The target is a sulfurtransferase TusA family protein from Ahniella.

Target sequence: MPEDALLIDALGLRCPEPLLKLRSALREQPDRRHFVVLADDPLAHVDLGAFCARFGHDLQRDNSGTRYVITRAGS

Starting nanobody, numbered sequentially along the chain: QVQLQESGGGLVQAGGSLRLSCAASGNISDLRNLGWYRQAPGKEREFVAAIFEGFGPVYADSVKGRFTISRDNAKNTVYLQMNSLKPEDTAVYYCASMSLRYWGQGTQVTVSS

Backbone model:
Amino acid sequence: MPEDALLIDALGLRCPEPLLKLRSALREQPDRRHFVVLADDPLAHVDLGAFCARFGHDLQRDNSGTRYVITRAGS
Amino acid sequence: QVQLQESGGGLVQAGGSLRLSCAASGNISDLRNLGWYRQAPGKEREFVAAIFEGFGPVYADSVKGRFTISRDNAKNTVYLQMNSLKPEDTAVYYCASMSLRYWGQGTQVTVSS
Repeated sequence: MPEDALLIDALGLRCPEPLLKLRSALREQPDRRHFVVLADDPLAHVDLGAFCARFGHDLQRDNSGTRYVITRAGS
Repeated sequence: QVQLQESGGGLVQAGGSLRLSCAASGNISDLRNLGWYRQAPGKEREFVAAIFEGFGPVYADSVKGRFTISRDNAKNTVYLQMNSLKPEDTAVYYCASMSLRYWGQGTQVTVSS
């Protein structure tokens, strides 16, 4: 059913580092649909949100505020 | 399925304001995150603003401070309040789901100098 998500641990990192890790993972794994970014920079949602909105990736954040689930565009 | 219907476009003088509405219906999972995009004649479609369930909205740099996106969950409607409009804001404005899978038909905004 759901594909395995790639876990990207960016806890403790400041913007733009969580986004840079997501961008690299998207490029390195073009067939992967789901990614999870762990980020606790309070501004991570701004970088991740703007990027995902620009490129059409879906983005959800859990209630903890540190787990972002990204679904690649075209899914 | 998802249905998106924009309204509120029109002709306005520079410095003026407009409020666009996007009425959404359909599968709730596809409606959690919605955005506004625009396309001017001869240009590529560009991101304007997006609103996410559970955290704050994001804006393109070109509209930050002038445009405000908001949502009325009871009406399943997303709004784009556009203030301090410039001729450069002239475009067809589209409402879309974040996956860019579902789009409205667009509403024309024309800003005269």

All structures here are predictions, and every outcome is computed from their interfaces rather than measured.

The first step makes the substitution G56I in the nanobody's CDR2, where the glycine only grazes target H45. The variant is predicted to bind more tightly and becomes the parent, the best design so far. I56 has no lasting contact with the target, but its neighbours shift. Binder F52 trades target G49 for C52 and A53, binder F55 gains Y68, and binder V58 and M98 lose G49 and A53 respectively. The benefit is probably indirect, perhaps because replacing a flexible glycine changes how the loop sits.

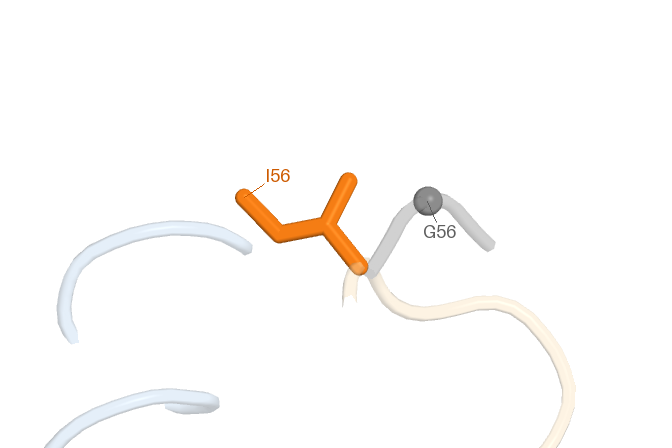
G56I, with no target residue near enough to draw; close-ups show the old side chain in gray, the new in orange and target residues in blue. Only one of the repeated predictions is pictured each time, with dashes for its possible hydrogen bonds; the discussion ignores those that don't recur across predictions.

Step 2 tries F52Y in CDR2, where the phenylalanine rests against target C52, A53 and L59. Predicted binding is much weaker, and the parent stays. No reliable complex emerges, so there are no contacts to explain why an added hydroxyl is so costly in this particular parent.

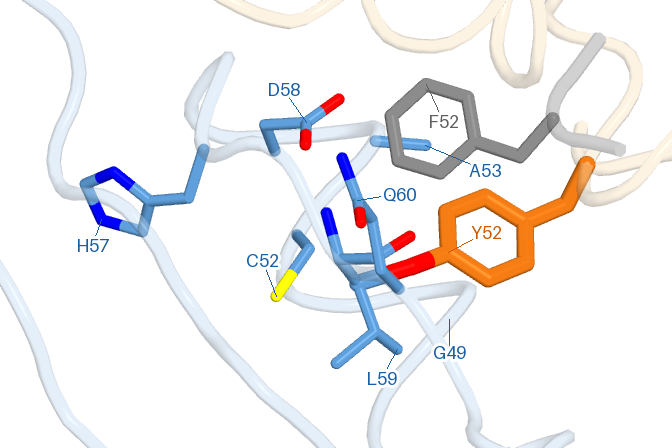
F52Y beside target C52, A53, H57, D58 and L59.

Step 3 moves to CDR3 with S99D. The serine touches target T71, and its backbone hydrogen-bonds to that of target G74. The variant scores far below the parent and cannot be placed on the target with confidence. Aspartate may be too large for the space, and its charge would also lie near target D58.

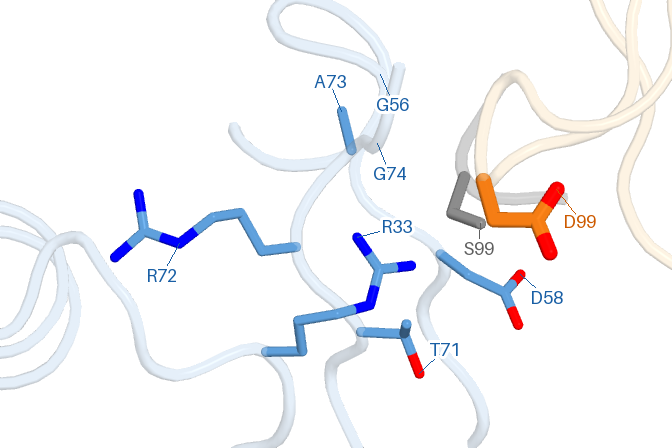
S99D laid onto the parent's pose, near target D58, T71 and G74.

Step 4 combines F55D in CDR2 with S99N. Binder F55 lies against target H45, G49, L59, R61 and Y68, while S99 meets T71 and G74. The pair is predicted to weaken binding greatly and yields no dependable pose. Losing a broad aromatic contact and enlarging residue 99 are both plausible causes, which this step cannot separate.

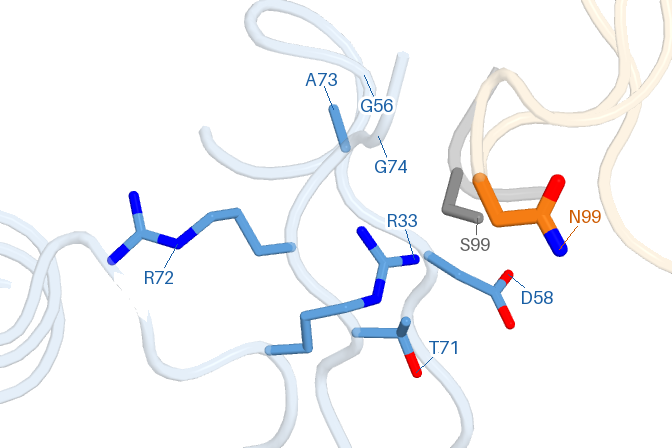
S99N laid onto the parent's pose, near target G56, D58, T71 and G74.

Step 5 makes F55G alone, removing the ring that spans target H45, G49, L59, R61 and Y68. The result is far inferior by the score, and its placement is uncertain. Glycine leaves nothing to cover that patch, which suggests that the ring is one of the interface's anchors.

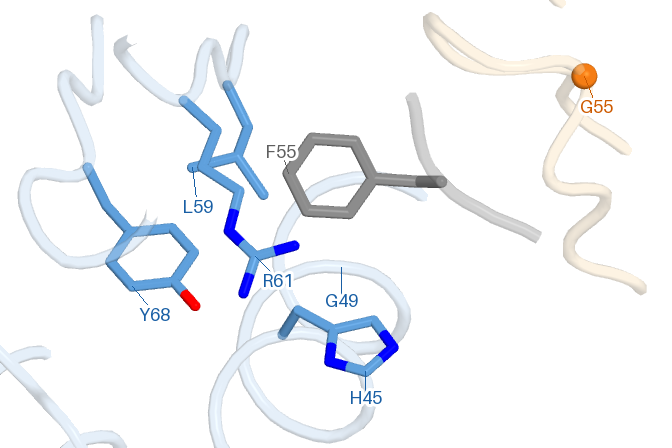
F55G laid onto the parent's pose, with target H45, G49, L59, R61 and Y68.

In step 6, S99W replaces the serine next to target T71 and G74. The variant is predicted to bind far more weakly, with no credible binding mode. An indole offers plenty of surface to bury, but probably cannot fit where the two backbones approach so closely.

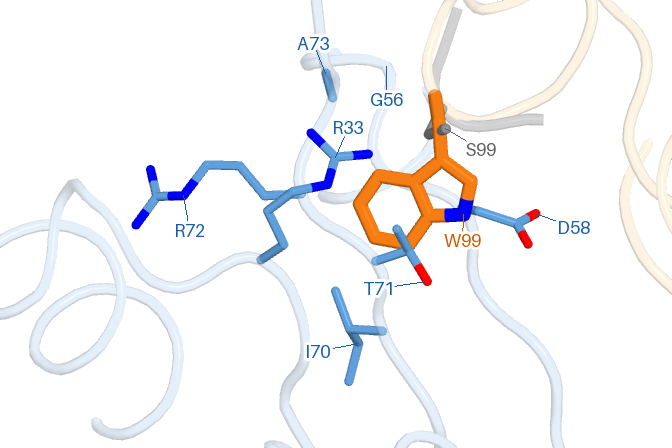
S99W laid onto the parent's pose, near target R33, D58, I70 and T71.

Step 7 tests F52L at the ring that meets target C52, A53 and L59. It scores far below the parent, and the prediction settles on no clear pose. Leucine is still hydrophobic, but its shorter, branched side chain may be a poor replacement for a flat ring.

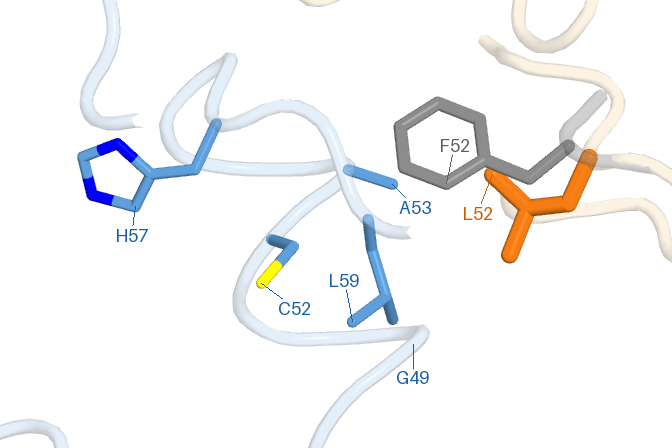
F52L laid onto the parent's pose, with target C52, A53 and L59.

Step 8 makes S99G, at the serine that touches target T71 and bonds to the G74 backbone. The substitution is predicted to strengthen binding and joins I56 in the new parent. G99 gives up T71, keeps the bond to G74 and adds a backbone-to-backbone hydrogen bond with target G56. Having no side chain probably lets CDR3 lie closer to the target loops, consistent with the poor showing of larger residues here.

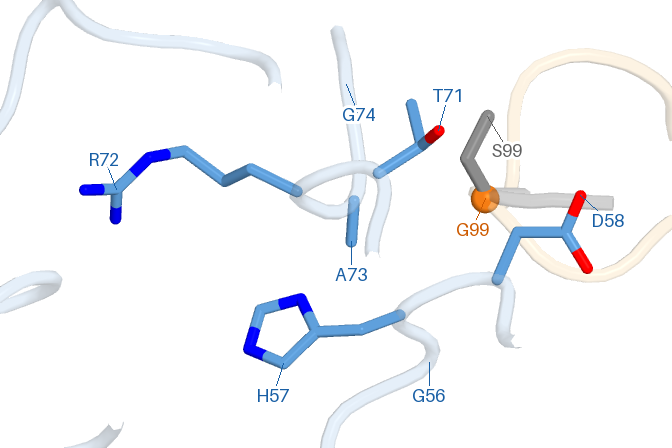
S99G beside target G56, T71 and G74.

Step 9 pairs F52T with G99M. In this parent, binder F52 contacts target C52, A53, D58 and L59, and G99 bonds to the backbones of target G56 and G74. Predicted binding is far weaker, and the parent is kept. There is no trustworthy pose to inspect. The lost ring, the added bulk at 99 or both could be responsible.

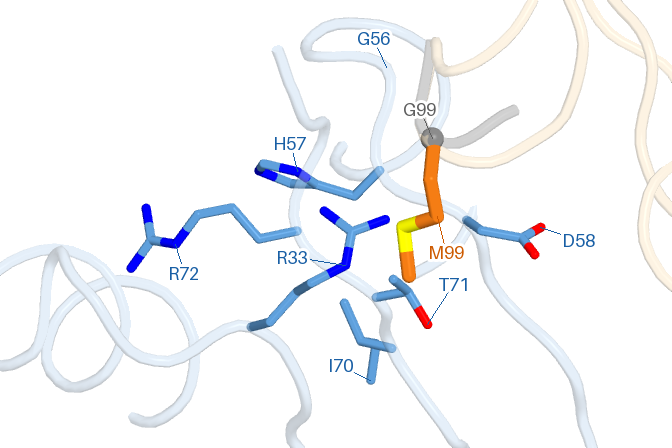
G99M laid onto the parent's pose, near target G56, D58 and T71.

Step 10 tries V58I in CDR2, where the valine sits against A50 and A53 of the target helix. The variant is far inferior by the score and is not carried forward. Its pose is unreliable, leaving no contacts to explain why so small an addition matters so much in this parent.

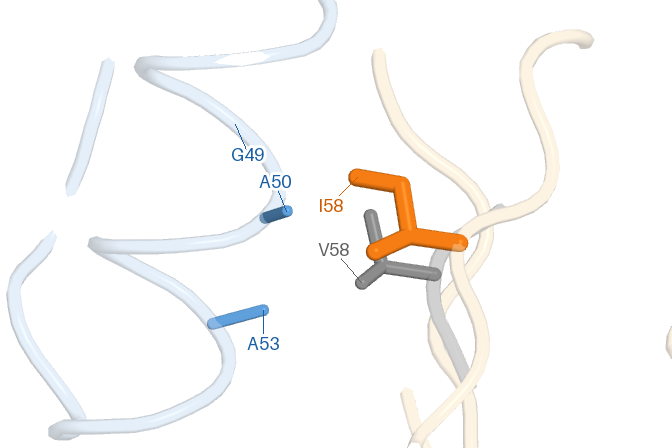
V58I beside target G49, A50 and A53.

Step 11 makes G99L, replacing the glycine bonded to the backbones of target G56 and G74. The variant scores far below the parent. L99 keeps the G56 bond and touches target D58 and T71, but the G74 bond disappears. Binder F55 gains Q60 and V58 gains G49, while F52 loses D58 and L100 loses A73. The side chain seems to push CDR3 away from the target's C-terminal loop, a cost the new contacts do not repay.

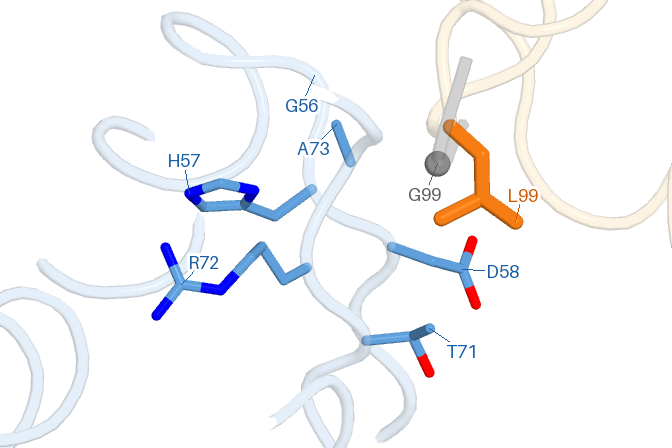
G99L beside target G56, D58, T71 and A73.

In step 12, F52P replaces the ring lying against target C52, A53, D58 and L59. Binding is predicted to be much weaker, and no convincing complex forms. Proline removes the aromatic surface and constrains the backbone, either of which could unsettle CDR2.

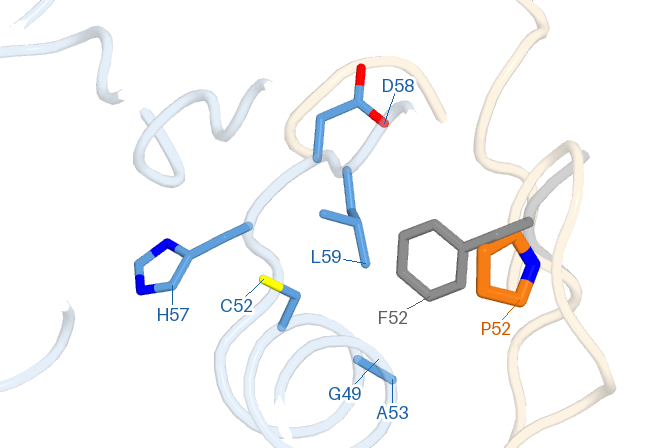
F52P laid onto the parent's pose, with target C52, A53, D58 and L59.

Step 13 tests M98R in CDR3, where the methionine contacts target A53, G56 and D58. The substitution is predicted to weaken binding sharply. R98 only brushes D58 and shows no salt bridge with it. Binder F52 also loses D58, and G99 loses its bond to target G56. Despite the nearby acid, this site appears to suit a nonpolar chain better than a long charged one.

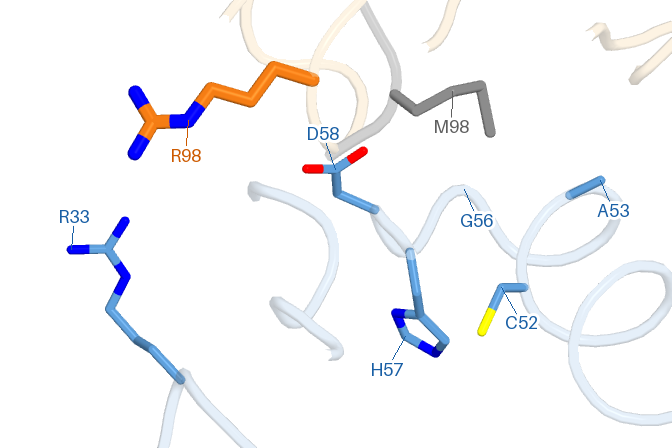
M98R beside target A53, G56 and D58.

Step 14 combines F52M and F55Y. Binder F52 touches target C52, A53, D58 and L59, and binder F55 touches H45, L59, R61 and Y68. The variant is inferior by the score, so the parent stands. M52 reaches only G49 and A53. Y55 hydrogen-bonds to the H45 backbone and contacts H45, G49 and L59, but leaves R61 and Y68. Elsewhere, the backbone of binder S29 bonds to target Q60, and V58 loses A50. Lost packing may outweigh the new bonds, though neither substitution can be singled out.

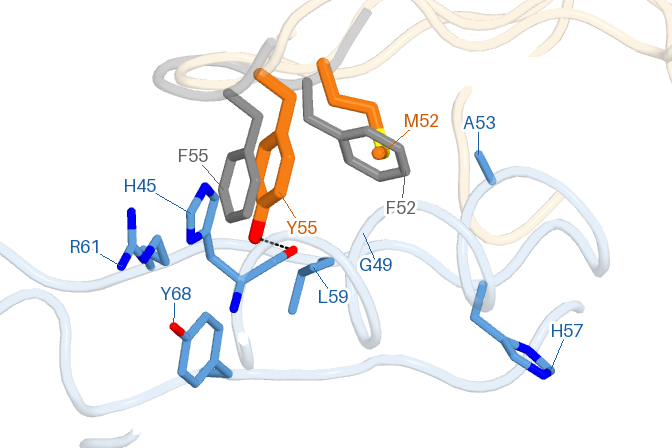
F52M and F55Y among target H45, G49, A53, L59, R61 and Y68.

Step 15 makes L100M in CDR3, where the leucine leans on target G56 and A73. The variant is predicted to bind more weakly and is set aside. M100 touches the same residues, so the contacts do not account for the drop.

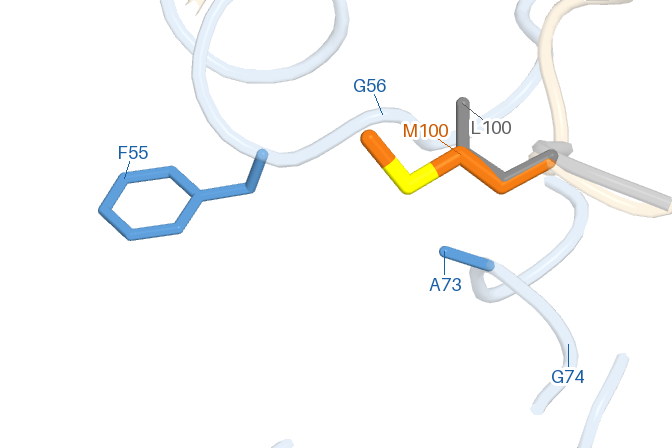
L100M beside target G56 and A73.

Step 16 tries L100Q at the same leucine, again next to target G56 and A73. Predicted binding is about unchanged, and the parent keeps L100. Q100 preserves those contacts. Since a polar residue matches leucine while methionine falls short, hydrophobicity alone does not seem to govern this position.

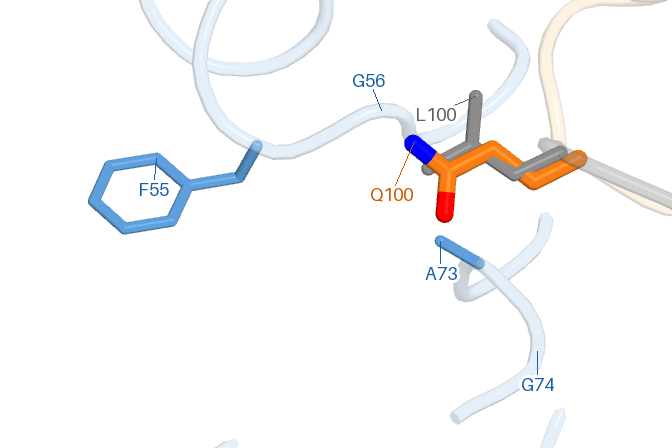
L100Q beside target G56 and A73.

Step 17 combines F52Y and V58I. Binder F52 lies against target C52, A53, D58 and L59, and V58 against A50 and A53. The pair is superior by the score, and both substitutions enter the parent. Y52 keeps the ring's contacts and adds hydrogen bonds to the backbones of target C52, A53 and H57. I58 keeps A53 and trades A50 for G49.

Each substitution scores very poorly alone, so context matters. The pair may seat CDR2 so that the hydroxyl finds backbone partners, offsetting the cost of burying it. However, the lone F52Y of step 2 has serine at 99, so G99 could also be what makes tyrosine workable. Whether Y52 needs I58 remains untested.

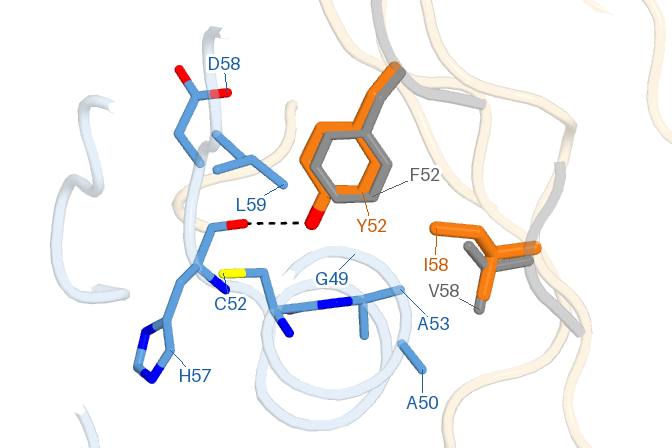
F52Y and V58I among target G49, A50, C52, A53, H57, D58 and L59.

Step 18 makes G99L in this new parent, where the glycine still bonds to the backbones of target G56 and G74. Predicted binding is far weaker, and G99 is retained. L99 keeps the G56 bond and touches target D58, T71 and A73, but again loses G74. Binder F55 gains Q60 and I58 gains A50, while M98 loses target G56 and L100 loses A73. The repeat of step 11's pattern suggests a local lack of room that the CDR2 changes do not relieve.

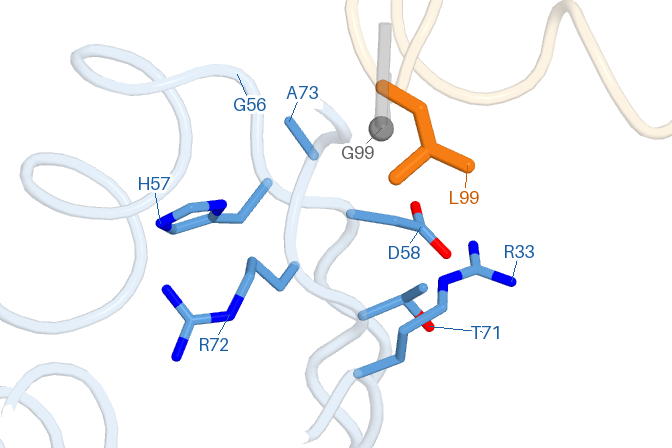
G99L beside target G56, D58, T71 and A73.

The best design overall is that of step 17, carrying F52Y, G56I, V58I and S99G. It scores far above the starting nanobody, although its predicted interface is only moderately confident.

Final sequence: QVQLQESGGGLVQAGGSLRLSCAASGNISDLRNLGWYRQAPGKEREFVAAIYEGFIPIYADSVKGRFTISRDNAKNTVYLQMNSLKPEDTAVYYCASMGLRYWGQGTQVTVSS

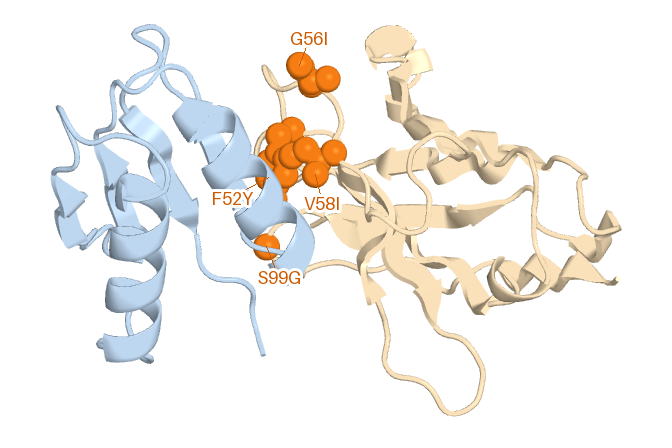
The whole final complex, with the target in pale blue, the nanobody in pale orange and the side chains that differ from the start as orange spheres.

The predictions favor a binder that covers the target helix around G49 to R54, the strand from D58 to R61, and the loops at G56 and G74. In CDR2, they favor an aromatic ring at 52 against target C52, A53 and L59, best as a tyrosine bonded to target backbone in the company of I58 and G99. Phenylalanine at binder 55 suits the patch formed by target H45, L59, R61 and Y68. Isoleucine at binder 56 helps without touching the target.

In CDR3, they favor methionine over arginine at 98 and glycine at 99, whose backbone pairs with target G56 and G74. Position 100 accepts leucine or glutamine better than methionine. The interface also includes contacts that no step tests: binder R32 bonds to target Q60, N33 to D58 and the L59 backbone, and framework Y37 to the A53 backbone, while framework F47 covers A53 and R54.

The predictions argue against removing the ring at binder 52 or 55, adding bulk at 99, and introducing arginine at 98 merely because an acid is near. They also caution against judging Y52 or I58 apart from their neighbours.